# Nanobody design against a pyridine nucleotide-disulphide oxidoreductase dimerisation domain-containing protein

Target, from Alphaproteobacteria: MRKKKKFNYYNIPTAVFSYPNYAFVGFSEHEAKKKFTQVEVFKSTFTPLKYSMSKIKSKVFIKLIVSGKQQKIRGIHYIGENAAEIIQGFSVAVVNGLTKKQLDRTLGIHPTSAEEIVTLKNKQY

Starting nanobody, numbered sequentially rather than by an antibody scheme: EVQLVESGGGVVQPGGSLRLSCVASRIDYDIEIMAWYRQTPGNQRDWLATITDDGVEFYADSVKGRFTVSRDNAKNTVYLQMNSLRPEDTALYYCRDELSAYWGQGTLVTVSS

A model of the two together, with the target as the first chain:
Amino acid sequence: MRKKKKFNYYNIPTAVFSYPNYAFVGFSEHEAKKKFTQVEVFKSTFTPLKYSMSKIKSKVFIKLIVSGKQQKIRGIHYIGENAAEIIQGFSVAVVNGLTKKQLDRTLGIHPTSAEEIVTLKNKQY
Amino acid sequence: EVQLVESGGGVVQPGGSLRLSCVASRIDYDIEIMAWYRQTPGNQRDWLATITDDGVEFYADSVKGRFTVSRDNAKNTVYLQMNSLRPEDTALYYCRDELSAYWGQGTLVTVSS
């Protein structure tokens, strides 16, 4: 089995397509805590608005990992419909050193599932 | 490198239950996003369920309501509880670490009368 996580560059610009749709760019939570100081993790789980009135129980899970006083983004993880396409877009920002403050200044496209990435306020640690 | 070992497969009658386990053997590695797949001969592996480190569960429509994924982080283990088994559930079952793309070796489940 090929190891996709070993395909690392300094700005880890990786989008991984899997089933269910799971994609990420950057570090895992475990990796980030080993490499960086002041690691913070933001998580959200929700039902996309287009499914809120249906019997289809589709969910999205988002994990955002930042480090340091500037809260530089070290990883974004997404499970849900269109994960690979969404992460492909956000990969550019992560590769180019975006901070959480810069991410949060981005106006979300409502109603989309991806806008949650720019509105995350609840940190786990 | 992470090594995944599935267990708990076997032969059961239709309507029966099995609990599969997947243990990650690397001591210094915390599993995060883990999934279960199955494969029948001549077919691609089908996704069944995913569980996040936060315990959030995702299911394919074909198993929703019958299968439950769970985890025990202290043991670096994920489980698949399979209830109301049917002959079409006969397959080789794999766990996968979605972050590393590593697969286990698989455990065989046979549902027959």

All structures and binding effects here were computed, and would need experiments to confirm them.

## CDR1 at the target's H30 helix, CDR2 beside K59

According to the prediction, E32Y in CDR1 made the binder worse at holding the target. The glutamate had formed a salt bridge with target K63 and hydrogen bonds to S28 and the backbone of E29 and H30. Tyrosine only rested against S28 and H77. Losing those polar links probably outweighed any relief from removing a negative charge near target E29.

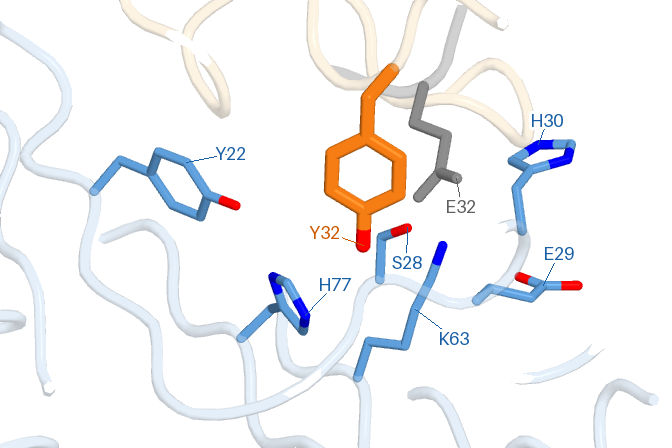
E32Y near target S28, E29, H30 and K63, with the old side chain in gray, the new one in orange and target residues in blue. Each close-up shows one of several predicted models, with close polar atoms joined by dashes; the description keeps to bonds found in a majority of the models.

The variant carrying D30Y matched the current lead, still the starting design, in predicted binding. This CDR1 aspartate had both touched and hydrogen-bonded to H30, on a target helix. Tyrosine kept only the packing, which suggested that the bond contributed little. The aspartate was retained.

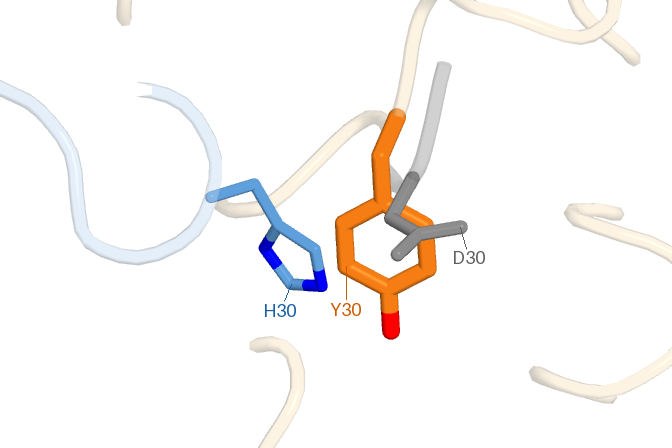
D30Y beside target H30.

F58W, applied to CDR2, yielded a tighter binder in the model. Phenylalanine had lain against target K59 and I79, and tryptophan kept both while reaching P20 and F61. The binder's framework W47 also gained a hydrogen bond to the backbone of target Y19. The broader ring probably covered this largely nonpolar patch more fully, and the variant became the current lead.

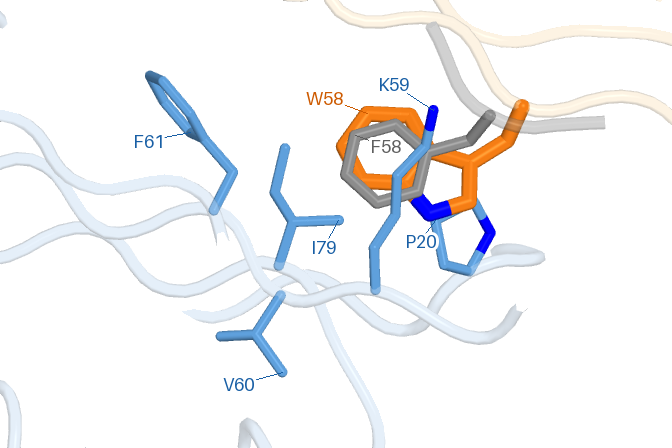
F58W among target P20, K59, F61 and I79.

With D30V in place, predicted binding was about the same as for the current lead. Valine stayed in contact with target H30 without the aspartate's hydrogen bonds, so a small nonpolar group seemed to serve as well as an acid. It was not carried forward.

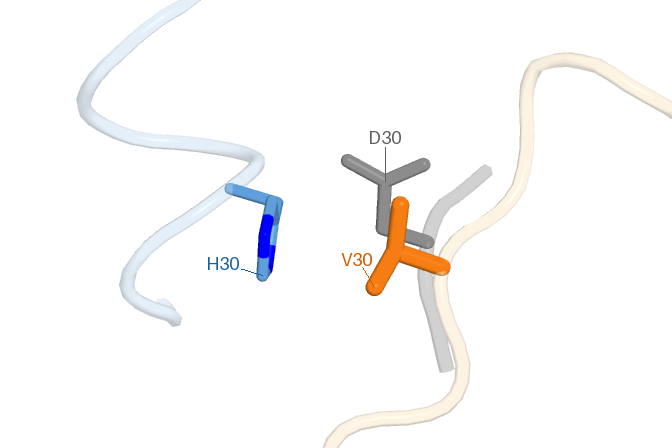
D30V beside target H30.

## CDR1 and CDR2 over the target's strands

When E32H and W58M were made together, predicted binding was far poorer. The pair removed the glutamate that bridged to target K63 and the tryptophan that spanned P20, K59, F61 and I79. The variant could not be placed reliably on the target, so its contacts were unknown. Either substitution, or both, could have caused the loss, and neither was kept.

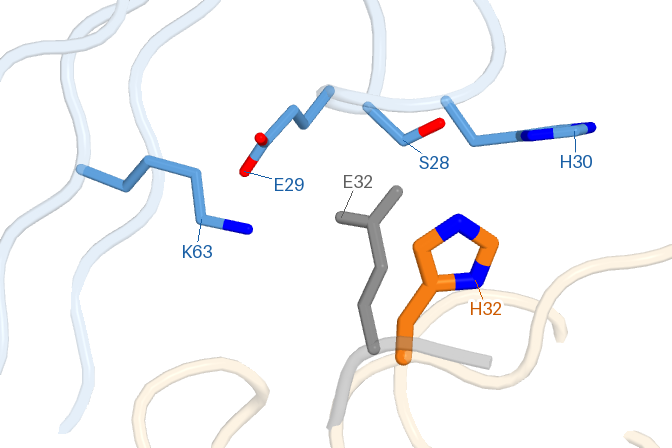
E32H near target S28, E29, H30 and K63, with the variant laid onto the earlier design's pose.

The prediction for I33V left the binder no better or worse at holding the target. Valine, one carbon smaller, met the same target strand residues as isoleucine, Y22 and I79. Either branched hydrophobic side chain appeared adequate at this CDR1 position, and the current lead was unchanged.

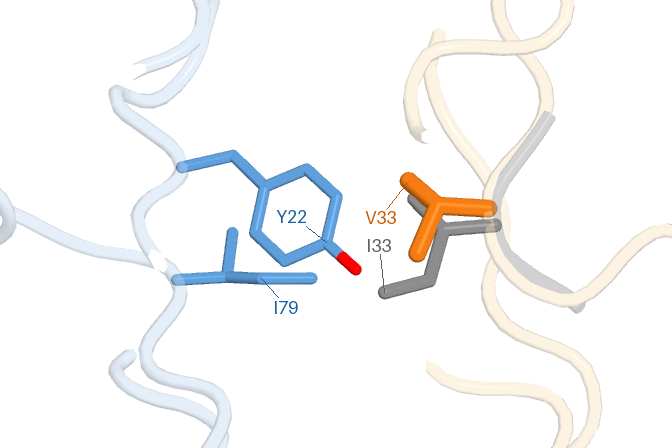
I33V against target Y22 and I79.

The binder carrying T52K fell far short of the current lead in predicted binding. This CDR2 threonine had sat against target F61, and the lysine variant gave no trustworthy binding arrangement. A long, charged side chain may have been hard to accommodate beside that ring, though no contacts could confirm this. Threonine stayed.

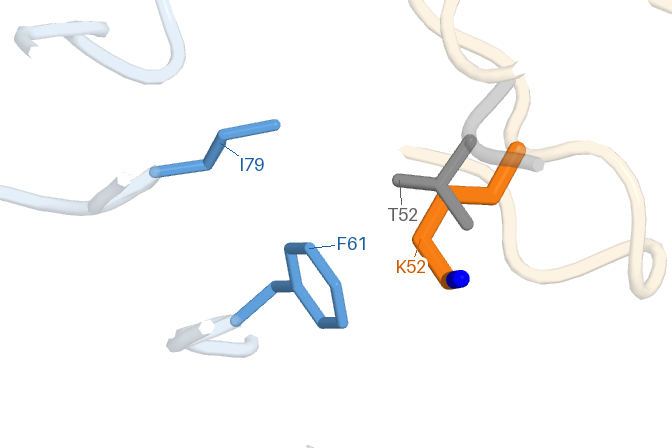
T52K near target F61 and I79.

D30R yielded a binder predicted to be equivalent to the current lead, and was set aside. Arginine leaned on target H30 without the aspartate's hydrogen bonds. With aromatic, aliphatic and now positively charged replacements all tolerated, the position appeared to ask little of its side chain.

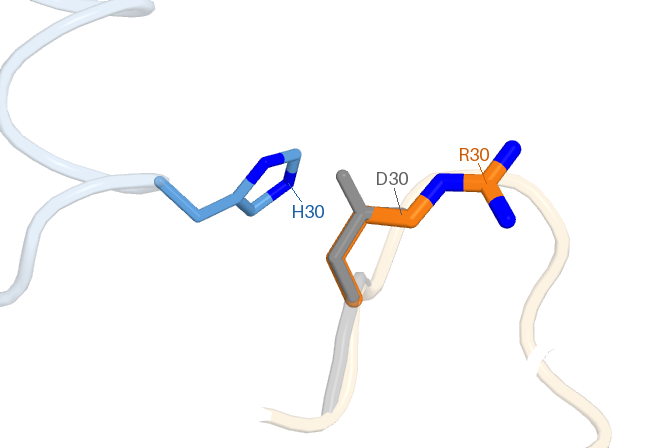
D30R beside target H30.

## CDR3 and the neighboring loop contacts

With L99Y in CDR3, modelled binding was stronger than for the current lead. Leucine had touched target F24 and S28. Tyrosine extended that packing to F27, E31 and H77, and formed hydrogen bonds to E31 and the backbone of G26 and S28. A ring with a polar tip seemed well suited to a site that combined aromatic surface with hydrogen-bonding partners. Although binder D30 lost a hydrogen bond to target H30, this variant became the current lead.

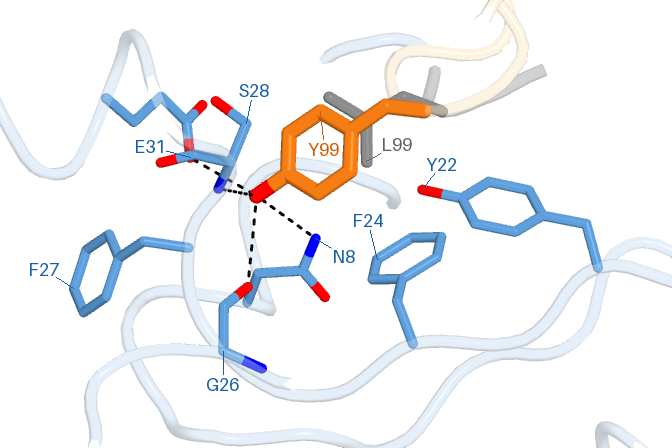
L99Y among target F24, G26, F27, S28 and E31.

Once T52S and Y99E were both introduced, binding was expected to be far poorer. Serine still touched target F61, as threonine had. Glutamate gained a salt bridge with target K63 and a hydrogen bond to H77, but gave up the tyrosine's packing on F24 and F27 and its bonds to G26, S28 and E31. That exchange was a plausible cause, but neither substitution was tested alone. Both were dropped.

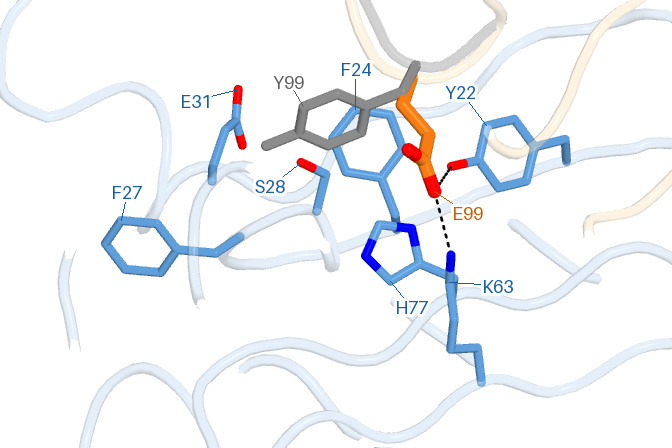
Y99E among target Y22, F24, S28, K63 and H77.

According to the model, D54E in CDR2 neither strengthened nor weakened the binder's hold. Aspartate had touched target K43 in the current lead, while the longer glutamate added a salt bridge to it and reached F61. The extra contacts did not explain the flat result, and aspartate remained.

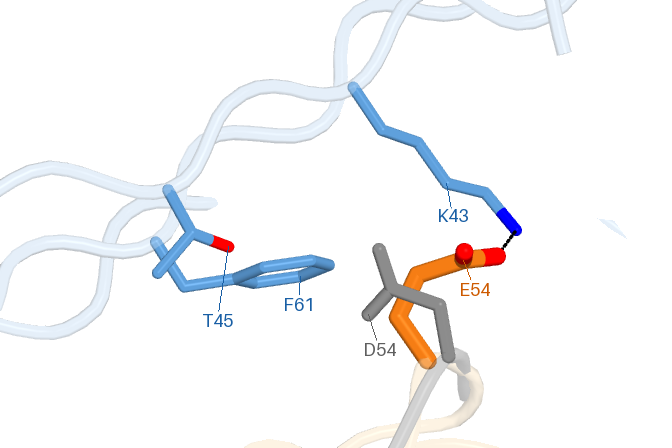
D54E near target K43 and F61.

The variant with E98W in CDR3 underperformed the current lead by a wide margin in predicted binding. Glutamate had touched only target Y22, whereas tryptophan also met V16, P20 and I79. However, the adjacent binder Y99 lost its packing and hydrogen bond with target E31. The bulky ring may have won its contacts by displacing a valuable neighbor, and it was not kept.

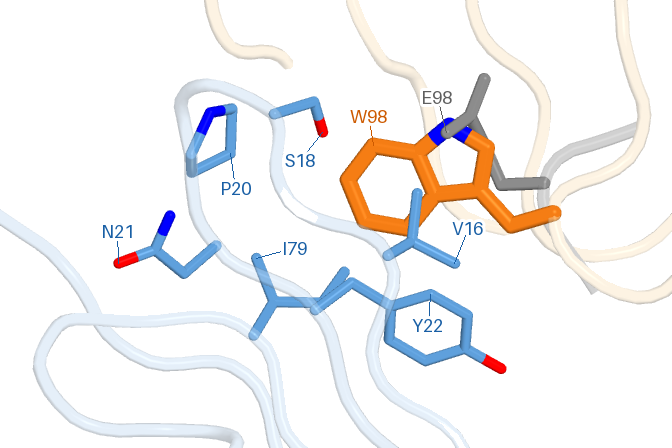
E98W among target V16, P20, Y22 and I79.

Y29F, applied to CDR1, yielded a looser binder in the prediction and was dropped. Tyrosine had rested on target H30, but phenylalanine hardly reached it, and the backbone of binder D30 lost its hydrogen bond to the same histidine. The tyrosine's hydroxyl made no identified bond to the target, so it may have helped indirectly by positioning the loop.

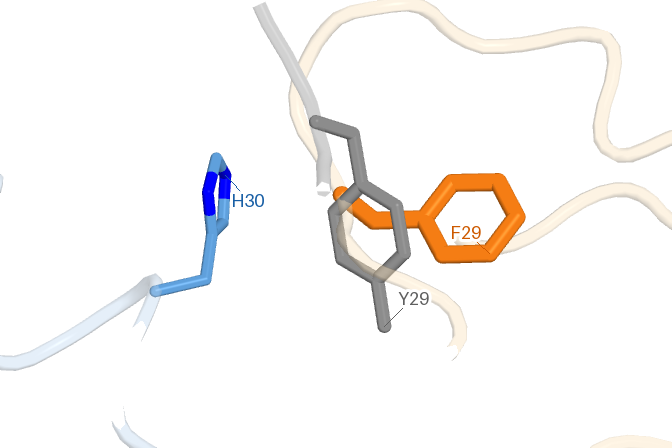
Y29F near target H30.

With E57Y in CDR2, computed binding stayed about level with the current lead. Both residues hydrogen-bonded to target K59 through their own backbone, which probably explained why such a different side chain mattered so little. Glutamate was retained.

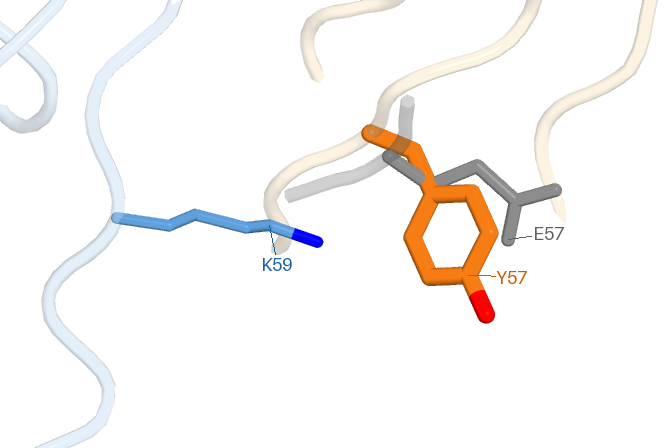
E57Y beside target K59.

## The surface around target Y22 and F61

When I33V and E98L were combined, binding was predicted to be better, and the pair entered the current lead. Valine kept the contacts with target Y22 and I79, while leucine extended position 98 from Y22 to V16 and S18. CDR1 also rearranged its contacts: binder D30 gained a salt bridge with target K34 and binder E32 a hydrogen bond to S28, while backbone bonds to H30 were lost. A moderate hydrophobic side chain plausibly suited position 98 better than a charge or a large ring. I33V alone had been neutral in an earlier design, but E98L was never tested alone, so the gain could only be assigned to the pair.

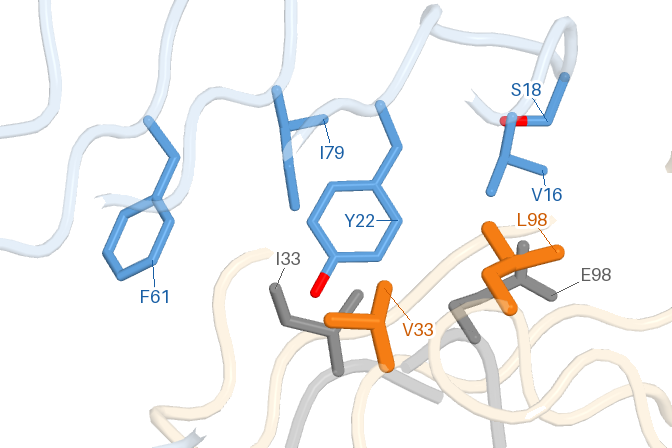
E98L and I33V near target V16, S18, Y22 and I79.

According to the prediction, A101G made no real difference to the binder's hold. Neither alanine nor glycine kept a consistent contact with the target from this part of CDR3, so there was apparently little to gain or lose. Alanine stayed.

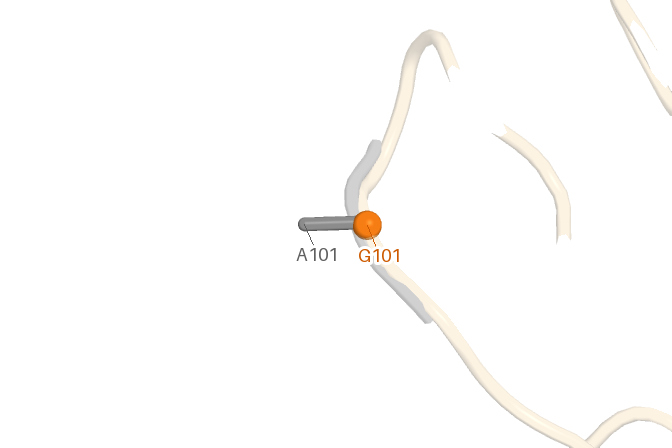
A101G, with no target residue close enough to be drawn.

The binder carrying the reversion Y99L trailed the current lead in predicted binding. Leucine kept contact with target Y22 and F24, but lost the packing on S28, E31 and H77 and all of the tyrosine's hydrogen bonds. Binder E32 regained its salt bridge with target K63, evidently without making up the difference. This supported the earlier result at position 99, and tyrosine was kept.

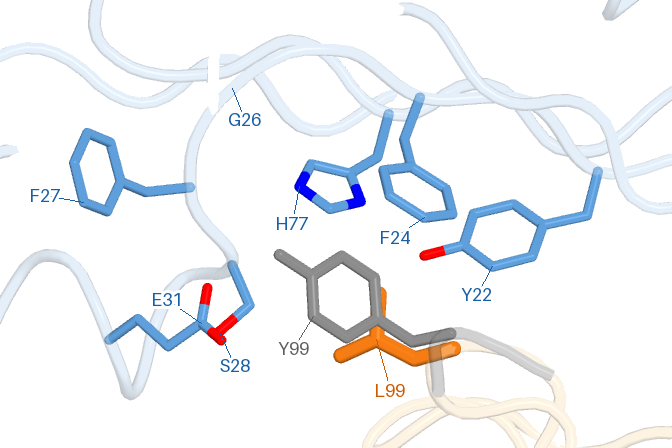
Y99L among target Y22, F24, G26, S28, E31 and H77.

E57T yielded a binder that modelled as equivalent to the current lead, and was not adopted. Threonine preserved the backbone hydrogen bond to target K59, just as tyrosine had, again suggesting that the main chain did the work here.

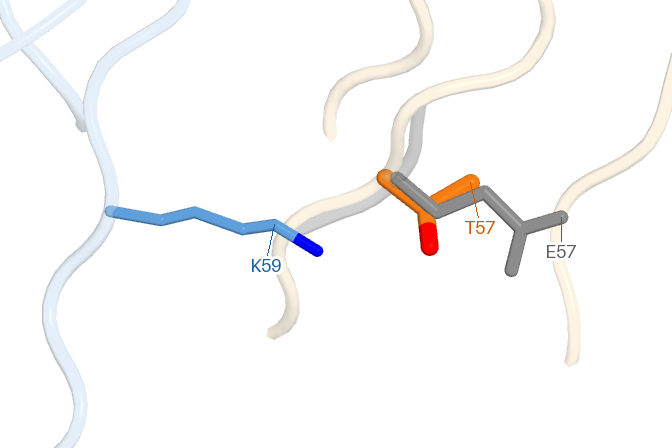
E57T beside target K59.

With T52F in place, predicted binding was much weaker than for the current lead. Phenylalanine kept the threonine's contact with target F61 and added I79, but binder V33 lost its own contact with I79. Binder W47 lost its bond to the backbone of target Y19, while framework Y37 gained one, and binder R96 bonded to target S18. These shifts suggested that the ring had forced the binder to sit differently. As with lysine, a large side chain seemed not to fit, and threonine remained.

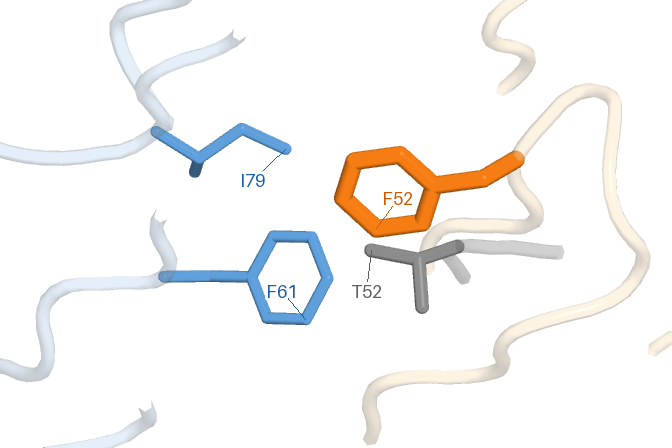
T52F near target F61 and I79.

## What the predictions favor for this target

The best design carried I33V, F58W, E98L and L99Y. It was predicted to bind far better than the starting nanobody, with a confidently modelled interface.

Its sequence: EVQLVESGGGVVQPGGSLRLSCVASRIDYDIEVMAWYRQTPGNQRDWLATITDDGVEWYADSVKGRFTVSRDNAKNTVYLQMNSLRPEDTALYYCRDLYSAYWGQGTLVTVSS

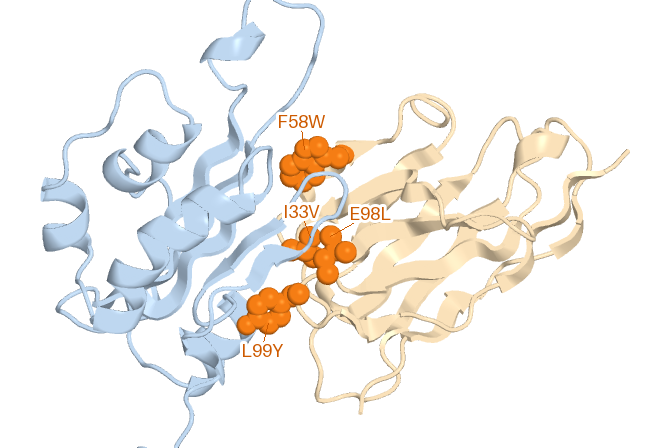
The whole final complex, with the target in pale blue, the binder in pale orange and the side chains that differ from the start as orange spheres.

The predictions favored aromatic side chains at two binder positions. Tryptophan at 58 covered target P20, K59, F61 and I79, and tyrosine at 99 combined packing around Y22, F24 and H77 with hydrogen bonds to G26, S28 and E31. Smaller residues suited the surface between them: valine or isoleucine at 33 over target Y22 and I79, threonine at 52 against F61, and leucine at 98, alongside V33, against V16, S18 and Y22.

On the polar side, the predictions favored keeping binder E32 near target S28 and H30, and tyrosine over phenylalanine at 29, although its direct contact did not persist in the best design. Binder D53 and D54 paired with target K63, and D54 also with K43, but the value of those salt bridges was not isolated. Binder positions 30, 57 and 101 tolerated every replacement tried, though position 30 was varied only before its salt bridge to target K34 appeared.

The substitutions to avoid, by these predictions, were large side chains at 52, tryptophan at 98, tyrosine at 32 and changes that gave up the tyrosine's hydrogen bonds at 99. Added bulk was favored where it reached new target surface while leaving the neighboring contacts largely intact.